The binder covers a surface of a bacterial ferredoxin formed by the N-terminal strand, a further stretch of strands with a connecting turn, and neighboring loops. Much of this surface is nonpolar, but it includes an arginine and an aspartate. The binder is a nanobody (VHH), numbered sequentially along its chain. All structures and outcomes here are computed predictions, with no measured affinity behind them.

Target sequence: MRVAEVSEIRPGTSKLVVGPFDKPMALFNVNGQIFAINAVCPHRGGPLAAGTLTGSVVGCPWHGWTFDVTTGQPDHPGGHSVAAYDVKVEGGVVYVGWLTR

Starting design: QVQLVESGGGLVQAGGTLKLSCAASGSTGRIASMAWYRQAPGKQRELVASINSFGDADYADSVKGRFTISKDNAENTLYLRMNSLKPEDTAVYYCKAFVIRSTSFDDYWGQGTQVTVSS

This is the structural model for those sequences.
Amino acid sequence: MRVAEVSEIRPGTSKLVVGPFDKPMALFNVNGQIFAINAVCPHRGGPLAAGTLTGSVVGCPWHGWTFDVTTGQPDHPGGHSVAAYDVKVEGGVVYVGWLTR
Amino acid sequence: QVQLVESGGGLVQAGGTLKLSCAASGSTGRIASMAWYRQAPGKQRELVASINSFGDADYADSVKGRFTISKDNAENTLYLRMNSLKPEDTAVYYCKAFVIRSTSFDDYWGQGTQVTVSS
Repeated sequence: MRVAEVSEIRPGTSKLVVGPFDKPMALFNVNGQIFAINAVCPHRGGPLAAGTLTGSVVGCPWHGWTFDVTTGQPDHPGGHSVAAYDVKVEGGVVYVGWLTR
Repeated sequence: QVQLVESGGGLVQAGGTLKLSCAASGSTGRIASMAWYRQAPGKQRELVASINSFGDADYADSVKGRFTISKDNAENTLYLRMNSLKPEDTAVYYCKAFVIRSTSFDDYWGQGTQVTVSS
């Protein structure tokens, strides 16, 4: 499913998109590579695409929970993971699939 | 903030065609996607079709090849053309809009329109 052009997402930035099955996804550009996770923070539903990206780790803007956007894994003990989705870039266009994680 | 009004439902014989419409009004510039869901009696609400802001559509397997989602951006109207209708398509059909804000997002739902397919 096409969701964005790569040029819309500069390195170190993010974009909220909607992928397959009407799923909100957050895209992140980490050193030129695009990663996709669930846009909804598992804590209280905060918008992860509006979070601060430091390296590969995003902090939710509501309560500061952190996640590695490359895997969807939490950055704190006992935290919940978020779904990570397949991404393909072809012809300058970002395509997202369904779950890899 | 966003209001959704569905129309076009009704009673139709199996094999028939219907076209549903969903008119969106209000703060429509922040809509990131729109979708059709349906709920049959005694069943959970399920996704039928969605269309994102890039214009790409996704469909439930049970409706692929029979249903077509489209959106008229000039009129802010979502459509569902339903061909080759089956009794199992009988449900209330809901329009949904996903809205993005800088620090939040939300779903808006219409009131639903009944589709009844007789055998």

At the outset, CDR2 lies along target residues Met1 to Ala4, while CDR3 covers target Leu16, Val18, Pro24, Val40 and Pro47. Between them, target Asp22 hydrogen-bonds to binder Ser33 and Tyr37 and forms a salt bridge with binder Lys96. Each step places substitutions in the binder and is compared with the working design, the best so far.

Step 1 is p.Ala35Pro/p.Asp56Lys. Ala35 in CDR1 only grazes target Asp22, while Asp56 in CDR2 contacts target Met1 and forms a salt bridge and a hydrogen bond with Arg2. The calculation strongly disfavors the pair and finds no reliable binding pose. Lysine may repel Arg2, and proline may distort the binder's strand.

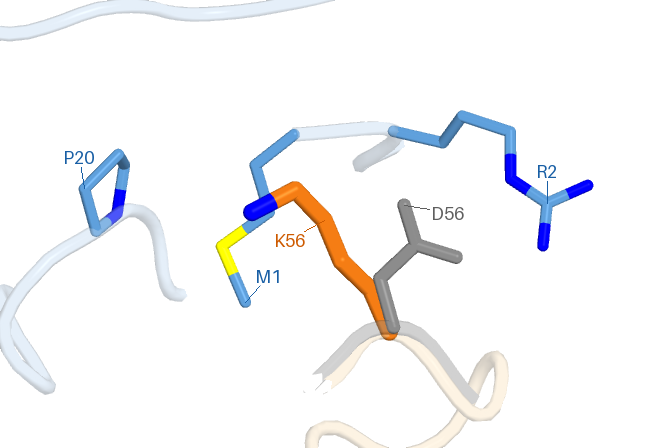
The p.Asp56Lys substitution, overlaid on the earlier pose near target Met1, Arg2 and Pro20, with the old side chain gray, the new one orange and target residues blue. These views use one predicted model apiece and draw its polar contacts as dashes; only those that persist from model to model count as bonds in the text.

Step 2, p.Asn52Tyr/p.Phe105Tyr, replaces a CDR2 asparagine that touches target Met1 and hydrogen-bonds to the Arg2 backbone, and a CDR3 phenylalanine resting on target Val40 and Pro47. This variant is heavily disfavored. No dependable complex emerges, so there are no contacts to explain the result.

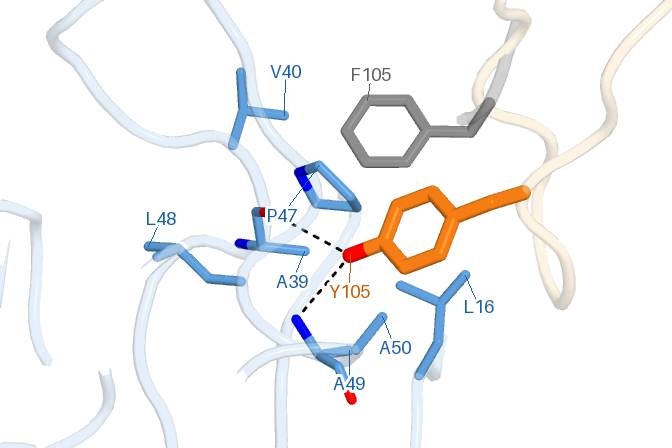
The p.Phe105Tyr substitution near target Leu16, Val40 and Pro47.

In step 3, p.Phe54Gln/p.Asp58Asn alters two CDR2 residues: Phe54 lies across target Arg2, Val3 and Ala4, and Asp58 hydrogen-bonds to the backbone of target Phe21. The calculation goes sharply against the change, leaving the binder's placement uncertain. Losing the flat ring or the carboxylate, a strong hydrogen-bond acceptor, could be responsible.

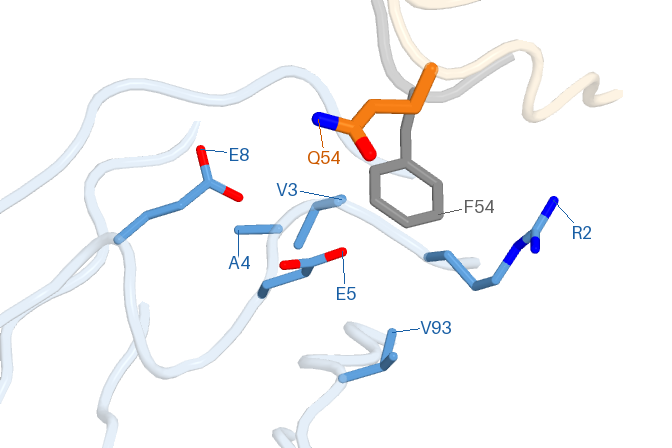
The p.Phe54Gln substitution, overlaid near target Arg2, Val3 and Ala4.

Step 4 introduces p.Ser102Lys/p.Ser104Tyr in CDR3, where Ser102 brushes target Ala50 and Ser104 has no persistent contact. The pair is favored and becomes the working design. Tyr104 now rests on target Pro47, while Lys102 only skims Leu16. Binder Thr103 also gains target Ala49, and Phe105 gains Pro24. Aromatic rings stack well on proline, so broader nonpolar coverage is a plausible cause, although neither substitution is tested alone.

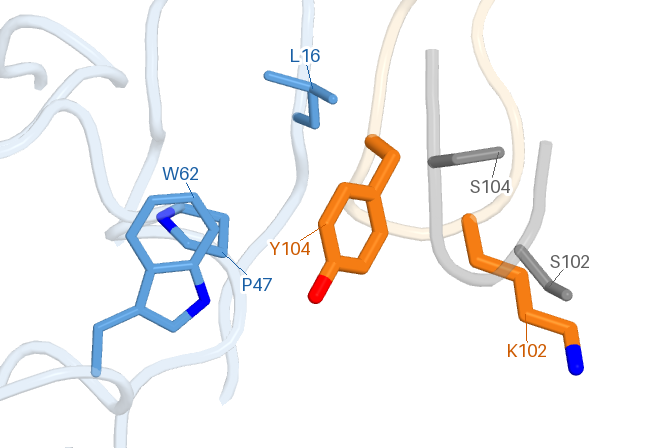
The p.Ser104Tyr/p.Ser102Lys substitutions near target Leu16, Pro47 and Trp62, with the old binder overlaid on the new pose.

Step 5 applies p.Phe54Ala/p.Phe105Thr. Phe54 covers target Arg2 to Ala4, with a backbone hydrogen bond to Arg2, and Phe105 now sits on target Leu16, Pro24 and Val40. The result is strongly disfavored, with no credible pose. Removing both rings probably sacrifices too much buried surface.

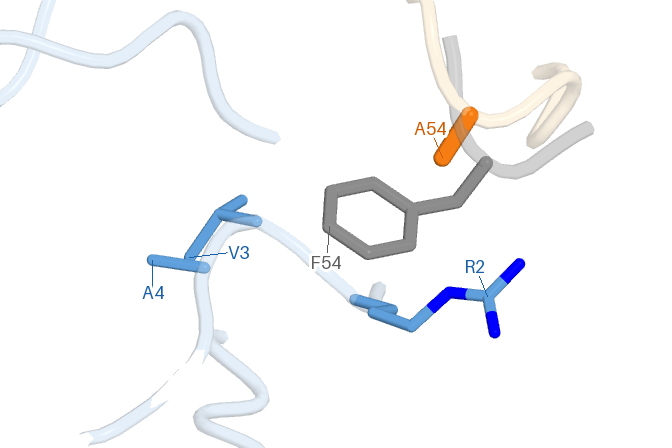
The p.Phe54Ala substitution near target Arg2, Val3 and Ala4.

Step 6 changes the same two phenylalanines, with the same contacts, through p.Phe54Tyr/p.Phe105Leu. The calculation is essentially indifferent, and the working design stays. Tyr54 keeps target Arg2, Val3 and the backbone bond, while Leu105 keeps Leu16 and Pro24. Contacts with Ala4 and Val40 lapse, and packing around Asp22 shifts. A ring at 54 and a nonpolar side chain at 105 apparently preserve enough of the fit.

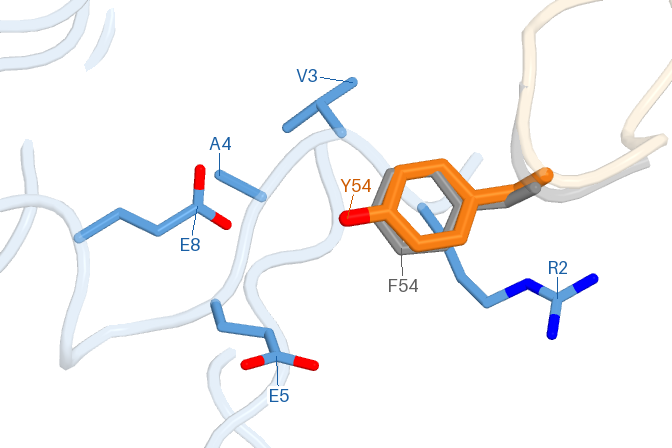
The p.Phe54Tyr substitution near target Arg2, Val3 and Ala4.

In step 7, p.Ser33Val/p.Tyr104Arg removes a CDR1 serine that touches target Val18 and hydrogen-bonds to Asp22, along with the tyrosine on target Pro47. The variant is disfavored by a wide margin and cannot be placed with confidence. Valine has no hydroxyl for Asp22, and arginine may suit the proline less well than a ring does.

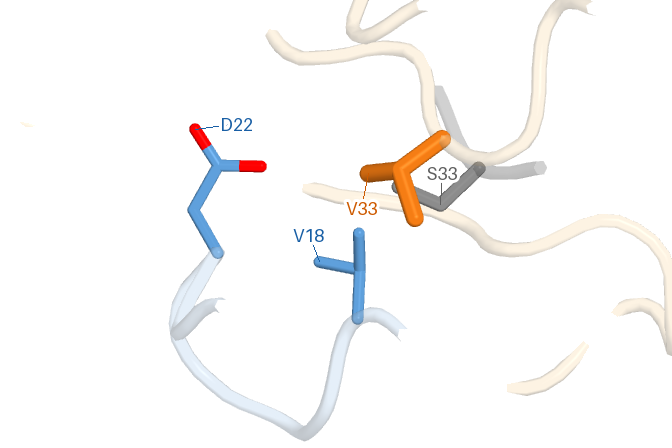
The p.Ser33Val substitution near target Val18 and Asp22.

Step 8, p.Ile100Ser/p.Tyr104Arg, again replaces the ring on target Pro47, together with a CDR3 isoleucine lying against target Leu16 and Val17. The calculation disfavors it, though a pose survives. Ser100 makes no lasting contact, and Arg104 leaves Pro47 and just reaches Leu16. Binder Thr103 loses target Ala49, and Phe105 loses Val40. CDR3 seems to loosen, and added packing around target Asp22 does not compensate.

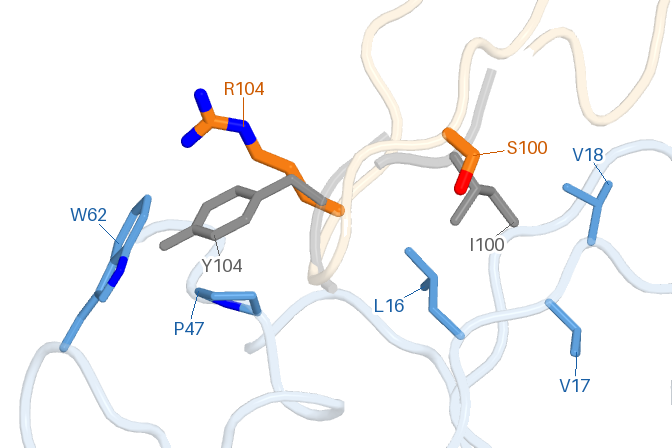
The p.Tyr104Arg/p.Ile100Ser substitutions near target Leu16, Val17 and Pro47.

Step 9 tests p.Asp58Ala/p.Phe105Ile. Asp58 contacts target Pro20 and Phe21 and hydrogen-bonds to the latter's backbone, while Phe105 covers target Leu16, Pro24 and Val40. These substitutions are strongly disfavored and yield no trustworthy complex. Since leucine is tolerated at 105, the lost hydrogen bond is a reasonable suspect, though isoleucine's different branching could also matter.

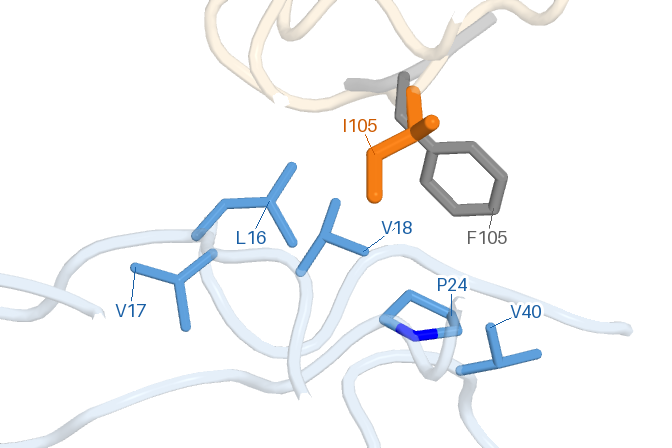
The p.Phe105Ile substitution near target Leu16, Pro24 and Val40.

Step 10, p.Phe54Tyr/p.Phe105Asn, returns to the rings on target Arg2 to Ala4 and on Leu16, Pro24 and Val40. It is neither favored nor disfavored to any real extent, and is not kept. Tyr54 behaves as in step 6, but Asn105 retains only a glancing contact with Leu16. The contacts do not explain why this costs so little, but a ring at 105 appears dispensable here.

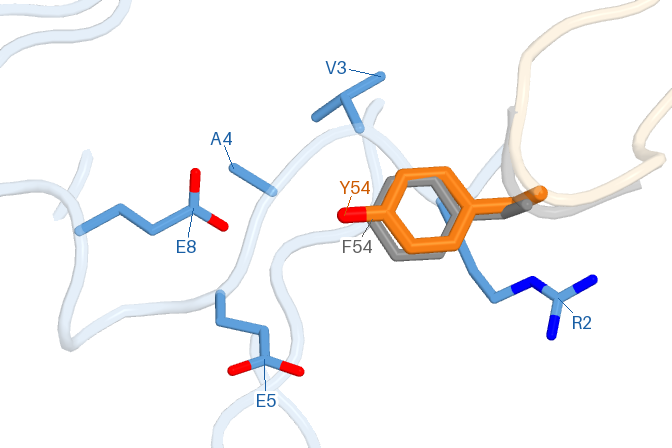
The p.Phe54Tyr substitution beside target Arg2, Val3 and Ala4.

Step 11 combines p.Asn52Tyr/p.Lys102Gly. Asn52 still touches target Met1 and hydrogen-bonds to the Arg2 backbone, and Lys102 skims target Leu16. The calculation favors this variant, which becomes the working design. Tyr52 spans target Met1, Val18 and Pro20 and hydrogen-bonds to the backbone of Phe21 and Asp22, while Gly102 remains marginal. Binder Ala32 gains target Val18 and Tyr104 gains Ala50, whereas Phe54 and Asp56 give up their hydrogen bonds to Arg2, and Asp56 leaves Met1.

Tyrosine plausibly suits this site by covering nonpolar groups while its hydroxyl reaches the turn. The same substitution is disfavored in step 2, however, so any benefit seems to depend on the accompanying residues.

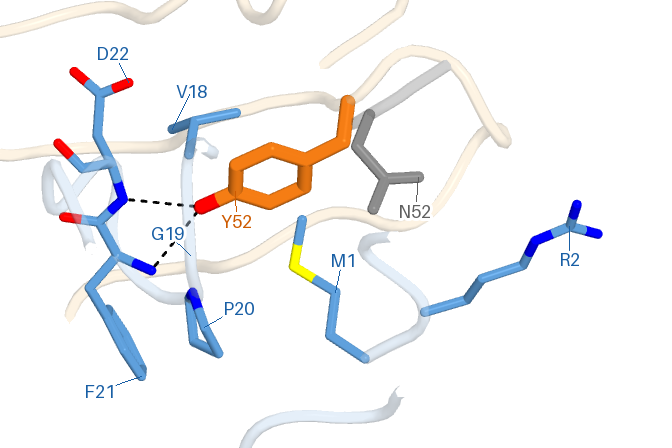
The p.Asn52Tyr substitution near target Met1, Val18, Pro20, Phe21 and Asp22.

In step 12, p.Ala32Lys/p.Phe54Glu changes the CDR1 alanine on target Val18 and the ring now resting on target Arg2. The pair is heavily disfavored, with no settled pose. Lysine may crowd the valine, and any attraction between glutamate and Arg2 may not repay the lost ring.

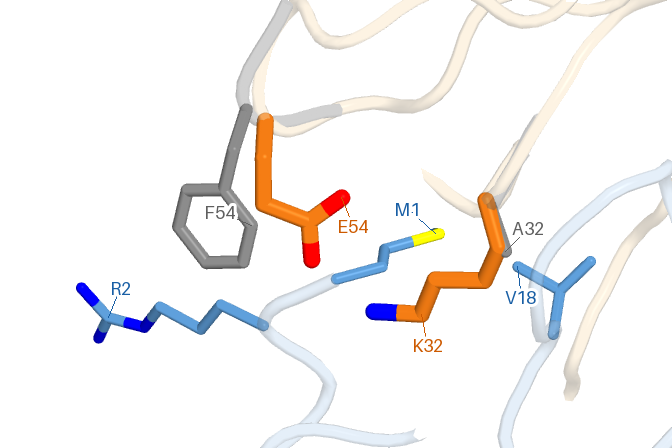
The p.Phe54Glu/p.Ala32Lys substitutions, overlaid near target Met1, Arg2 and Val18.

Step 13 is p.Ile100Met/p.Phe105Leu, affecting the isoleucine on target Leu16 and Val17 and the phenylalanine on Leu16, Pro24 and Val40. The calculation strongly disfavors it and gives no reliable placement. Leu105 is tolerated in step 6, which casts suspicion on the flexible methionine, although the background has since changed.

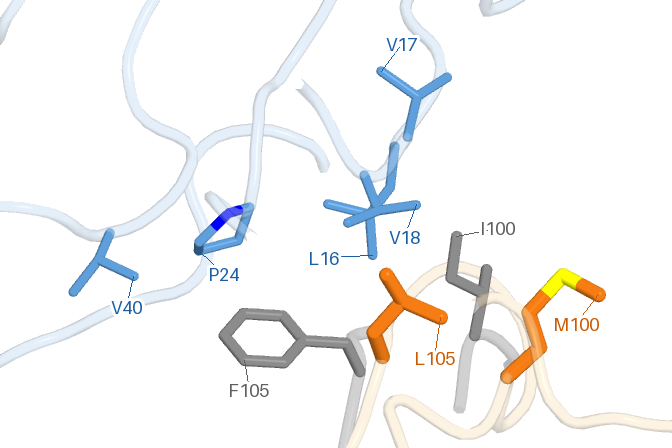
The p.Phe105Leu/p.Ile100Met substitutions, overlaid near target Leu16, Val17, Pro24 and Val40.

Step 14, p.Ile100Leu/p.Tyr104Arg, replaces the same isoleucine and the tyrosine covering target Pro47 and Ala50. This too is sharply disfavored, and no convincing complex forms. The results so far suggest that isoleucine's shape and tyrosine's ring matter, but neither is changed in isolation.

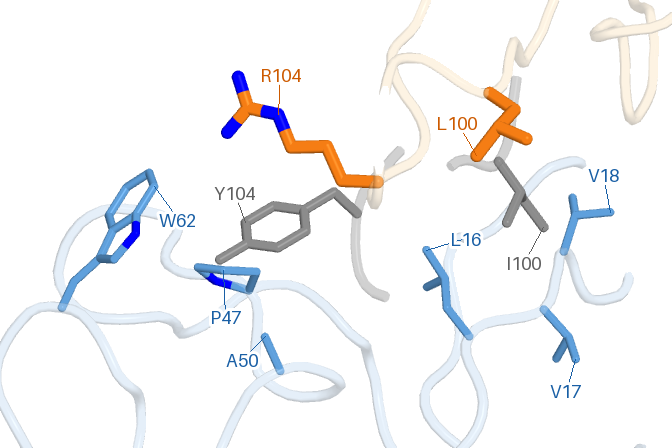
The p.Ile100Leu/p.Tyr104Arg substitutions, overlaid near target Leu16, Val17, Pro47 and Ala50.

Step 15 brings p.Ser33Thr/p.Ser50Thr/p.Tyr52Lys/p.Phe105Trp. Ser33 touches target Val18 and hydrogen-bonds to Asp22, and Ser50 in CDR2 grazes target Phe21 and Asp22. Tyr52 bridges target Met1, Val18 and the turn, while Phe105 covers Leu16, Pro24 and Val40. The calculation comes down heavily against the set, and the pose is unresolved. Losing Tyr52 or crowding Asp22 could explain this, but the effects cannot be separated.

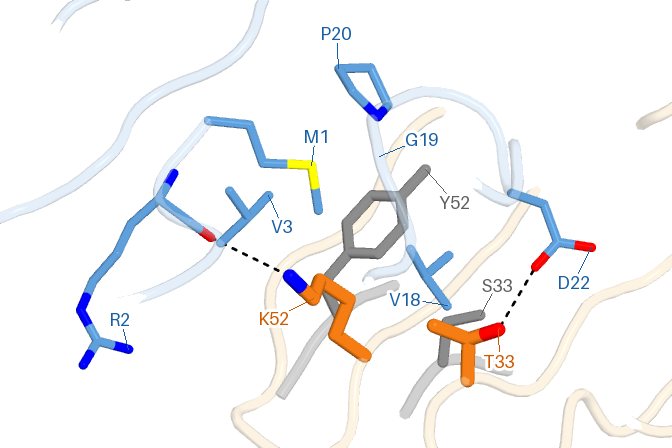
The p.Tyr52Lys/p.Ser33Thr substitutions near target Met1, Val18, Pro20 and Asp22.

Step 16 applies p.Ser33Asp/p.Phe98Tyr to the serine bonded to target Asp22 and a CDR3 phenylalanine lying on target Val18 and Pro24. It is strongly disfavored, without a dependable pose. Aspartate would probably repel Asp22, and the added hydroxyl at 98 may be buried without a partner.

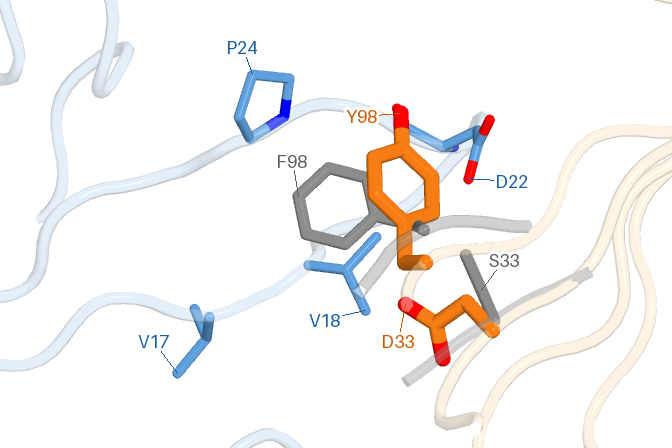
The p.Phe98Tyr/p.Ser33Asp substitutions, overlaid near target Val18, Asp22 and Pro24.

Step 17 introduces p.Ala57Thr/p.Asp58Glu/p.Phe105Tyr/p.Asp106Ser. Ala57 in CDR2 and Asp106 in CDR3 have no regular contact. Asp58 touches target Phe21 and hydrogen-bonds to its backbone, and Phe105 covers target Leu16, Pro24 and Val40. The set is favored by the calculation and becomes the working design. Glu58 keeps the hydrogen bond and now rests on Pro20, Tyr105 keeps the phenylalanine's partners, and binder Asp56 regains target Met1. Thr57 and Ser106 stay off the target. Glutamate's longer reach may help, but these small contact changes single out no substitution. Tyr105, disfavored with its partner in step 2, is accommodated here.

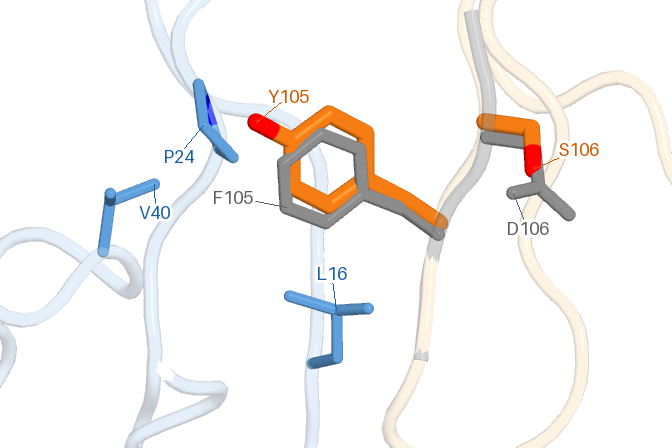
The p.Phe105Tyr/p.Asp106Ser substitutions near target Leu16, Pro24 and Val40.

In step 18, p.Ser33Trp/p.Thr103Leu enlarges the serine at target Val18 and Asp22 and the CDR3 threonine against the helical target residues Ala49 and Ala50. The calculation disfavors this by a large margin and cannot seat the binder reliably. Tryptophan is probably too bulky beside Asp22, while the leucine's effect is unknown.

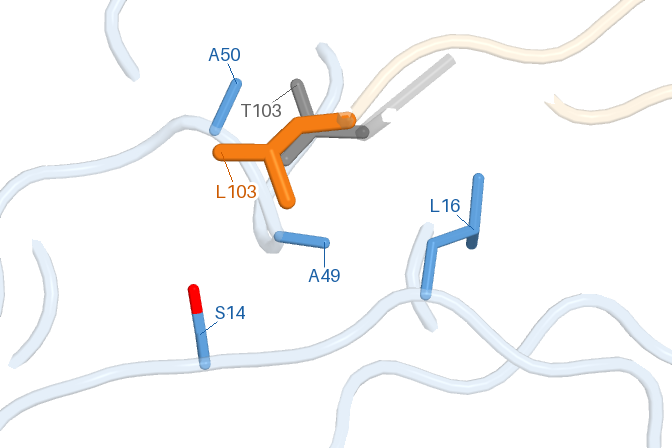
The p.Thr103Leu substitution near target Leu16, Ala49 and Ala50.

Step 19, p.Asp56Tyr/p.Lys96Asn, replaces the aspartate touching target Met1 and the CDR3 lysine that forms a salt bridge with target Asp22. The variant is strongly disfavored, and no credible pose remains. Asparagine cannot balance the charge of Asp22, which is a likely cause, though the bulkier residue at 56 may contribute.

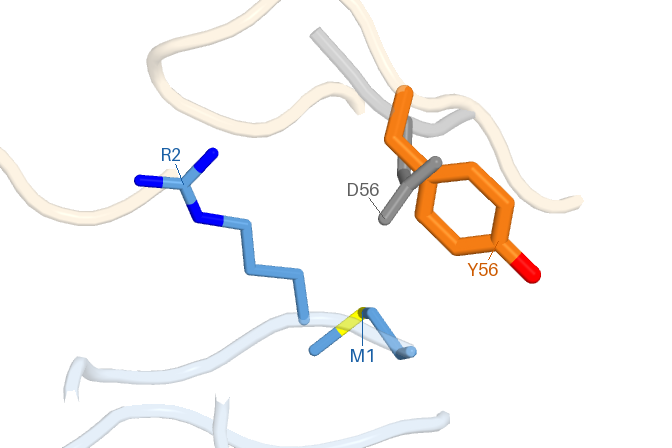
The p.Asp56Tyr substitution, overlaid near target Met1 and Arg2.

The best design overall is that of step 17, carrying p.Asn52Tyr/p.Ala57Thr/p.Asp58Glu/p.Ser102Gly/p.Ser104Tyr/p.Phe105Tyr/p.Asp106Ser. The calculation strongly favors it over the start, and its predicted interface is of moderate confidence.

Final design: QVQLVESGGGLVQAGGTLKLSCAASGSTGRIASMAWYRQAPGKQRELVASIYSFGDTEYADSVKGRFTISKDNAENTLYLRMNSLKPEDTAVYYCKAFVIRGTYYSDYWGQGTQVTVSS

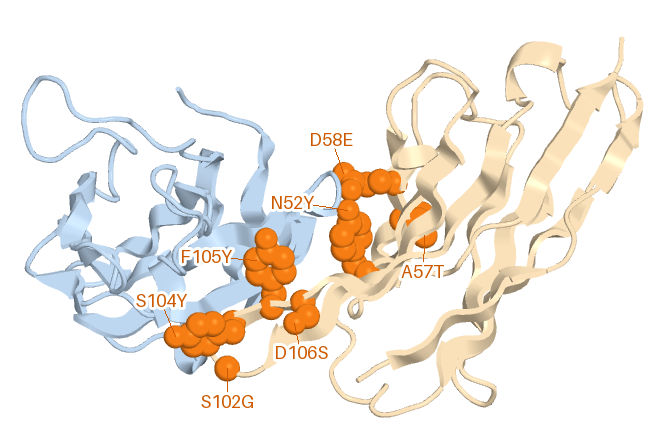
The final complex, with the target pale blue, the binder pale orange and side chains that differ from the start as orange spheres.

On this target, the predictions favor a polar anchor flanked by nonpolar packing. Target Asp22 is served by a small hydroxyl side chain at binder position 33, a tyrosine at 37 and a positive charge at 96. In CDR2, the preferred residues are tyrosine at 52, reaching from target Met1 and Val18 to the turn, an aromatic ring at 54 against Arg2, and a carboxylate at 58 for the Phe21 backbone. In CDR3, they are phenylalanine at 98 on target Val18 and Pro24, isoleucine at 100 on Leu16 and Val17, and tyrosine at 104 on Pro47 and Ala50. Position 105 is more permissive, with tyrosine covering target Leu16, Pro24 and Val40 in the best design.

The predictions argue against added bulk or negative charge at 33, removing the charge at 58 or 96, losing the ring at 54, replacing Ile100, and placing arginine at 104. Because every step combines substitutions, each of these preferences is an inference and may depend on the rest of the sequence.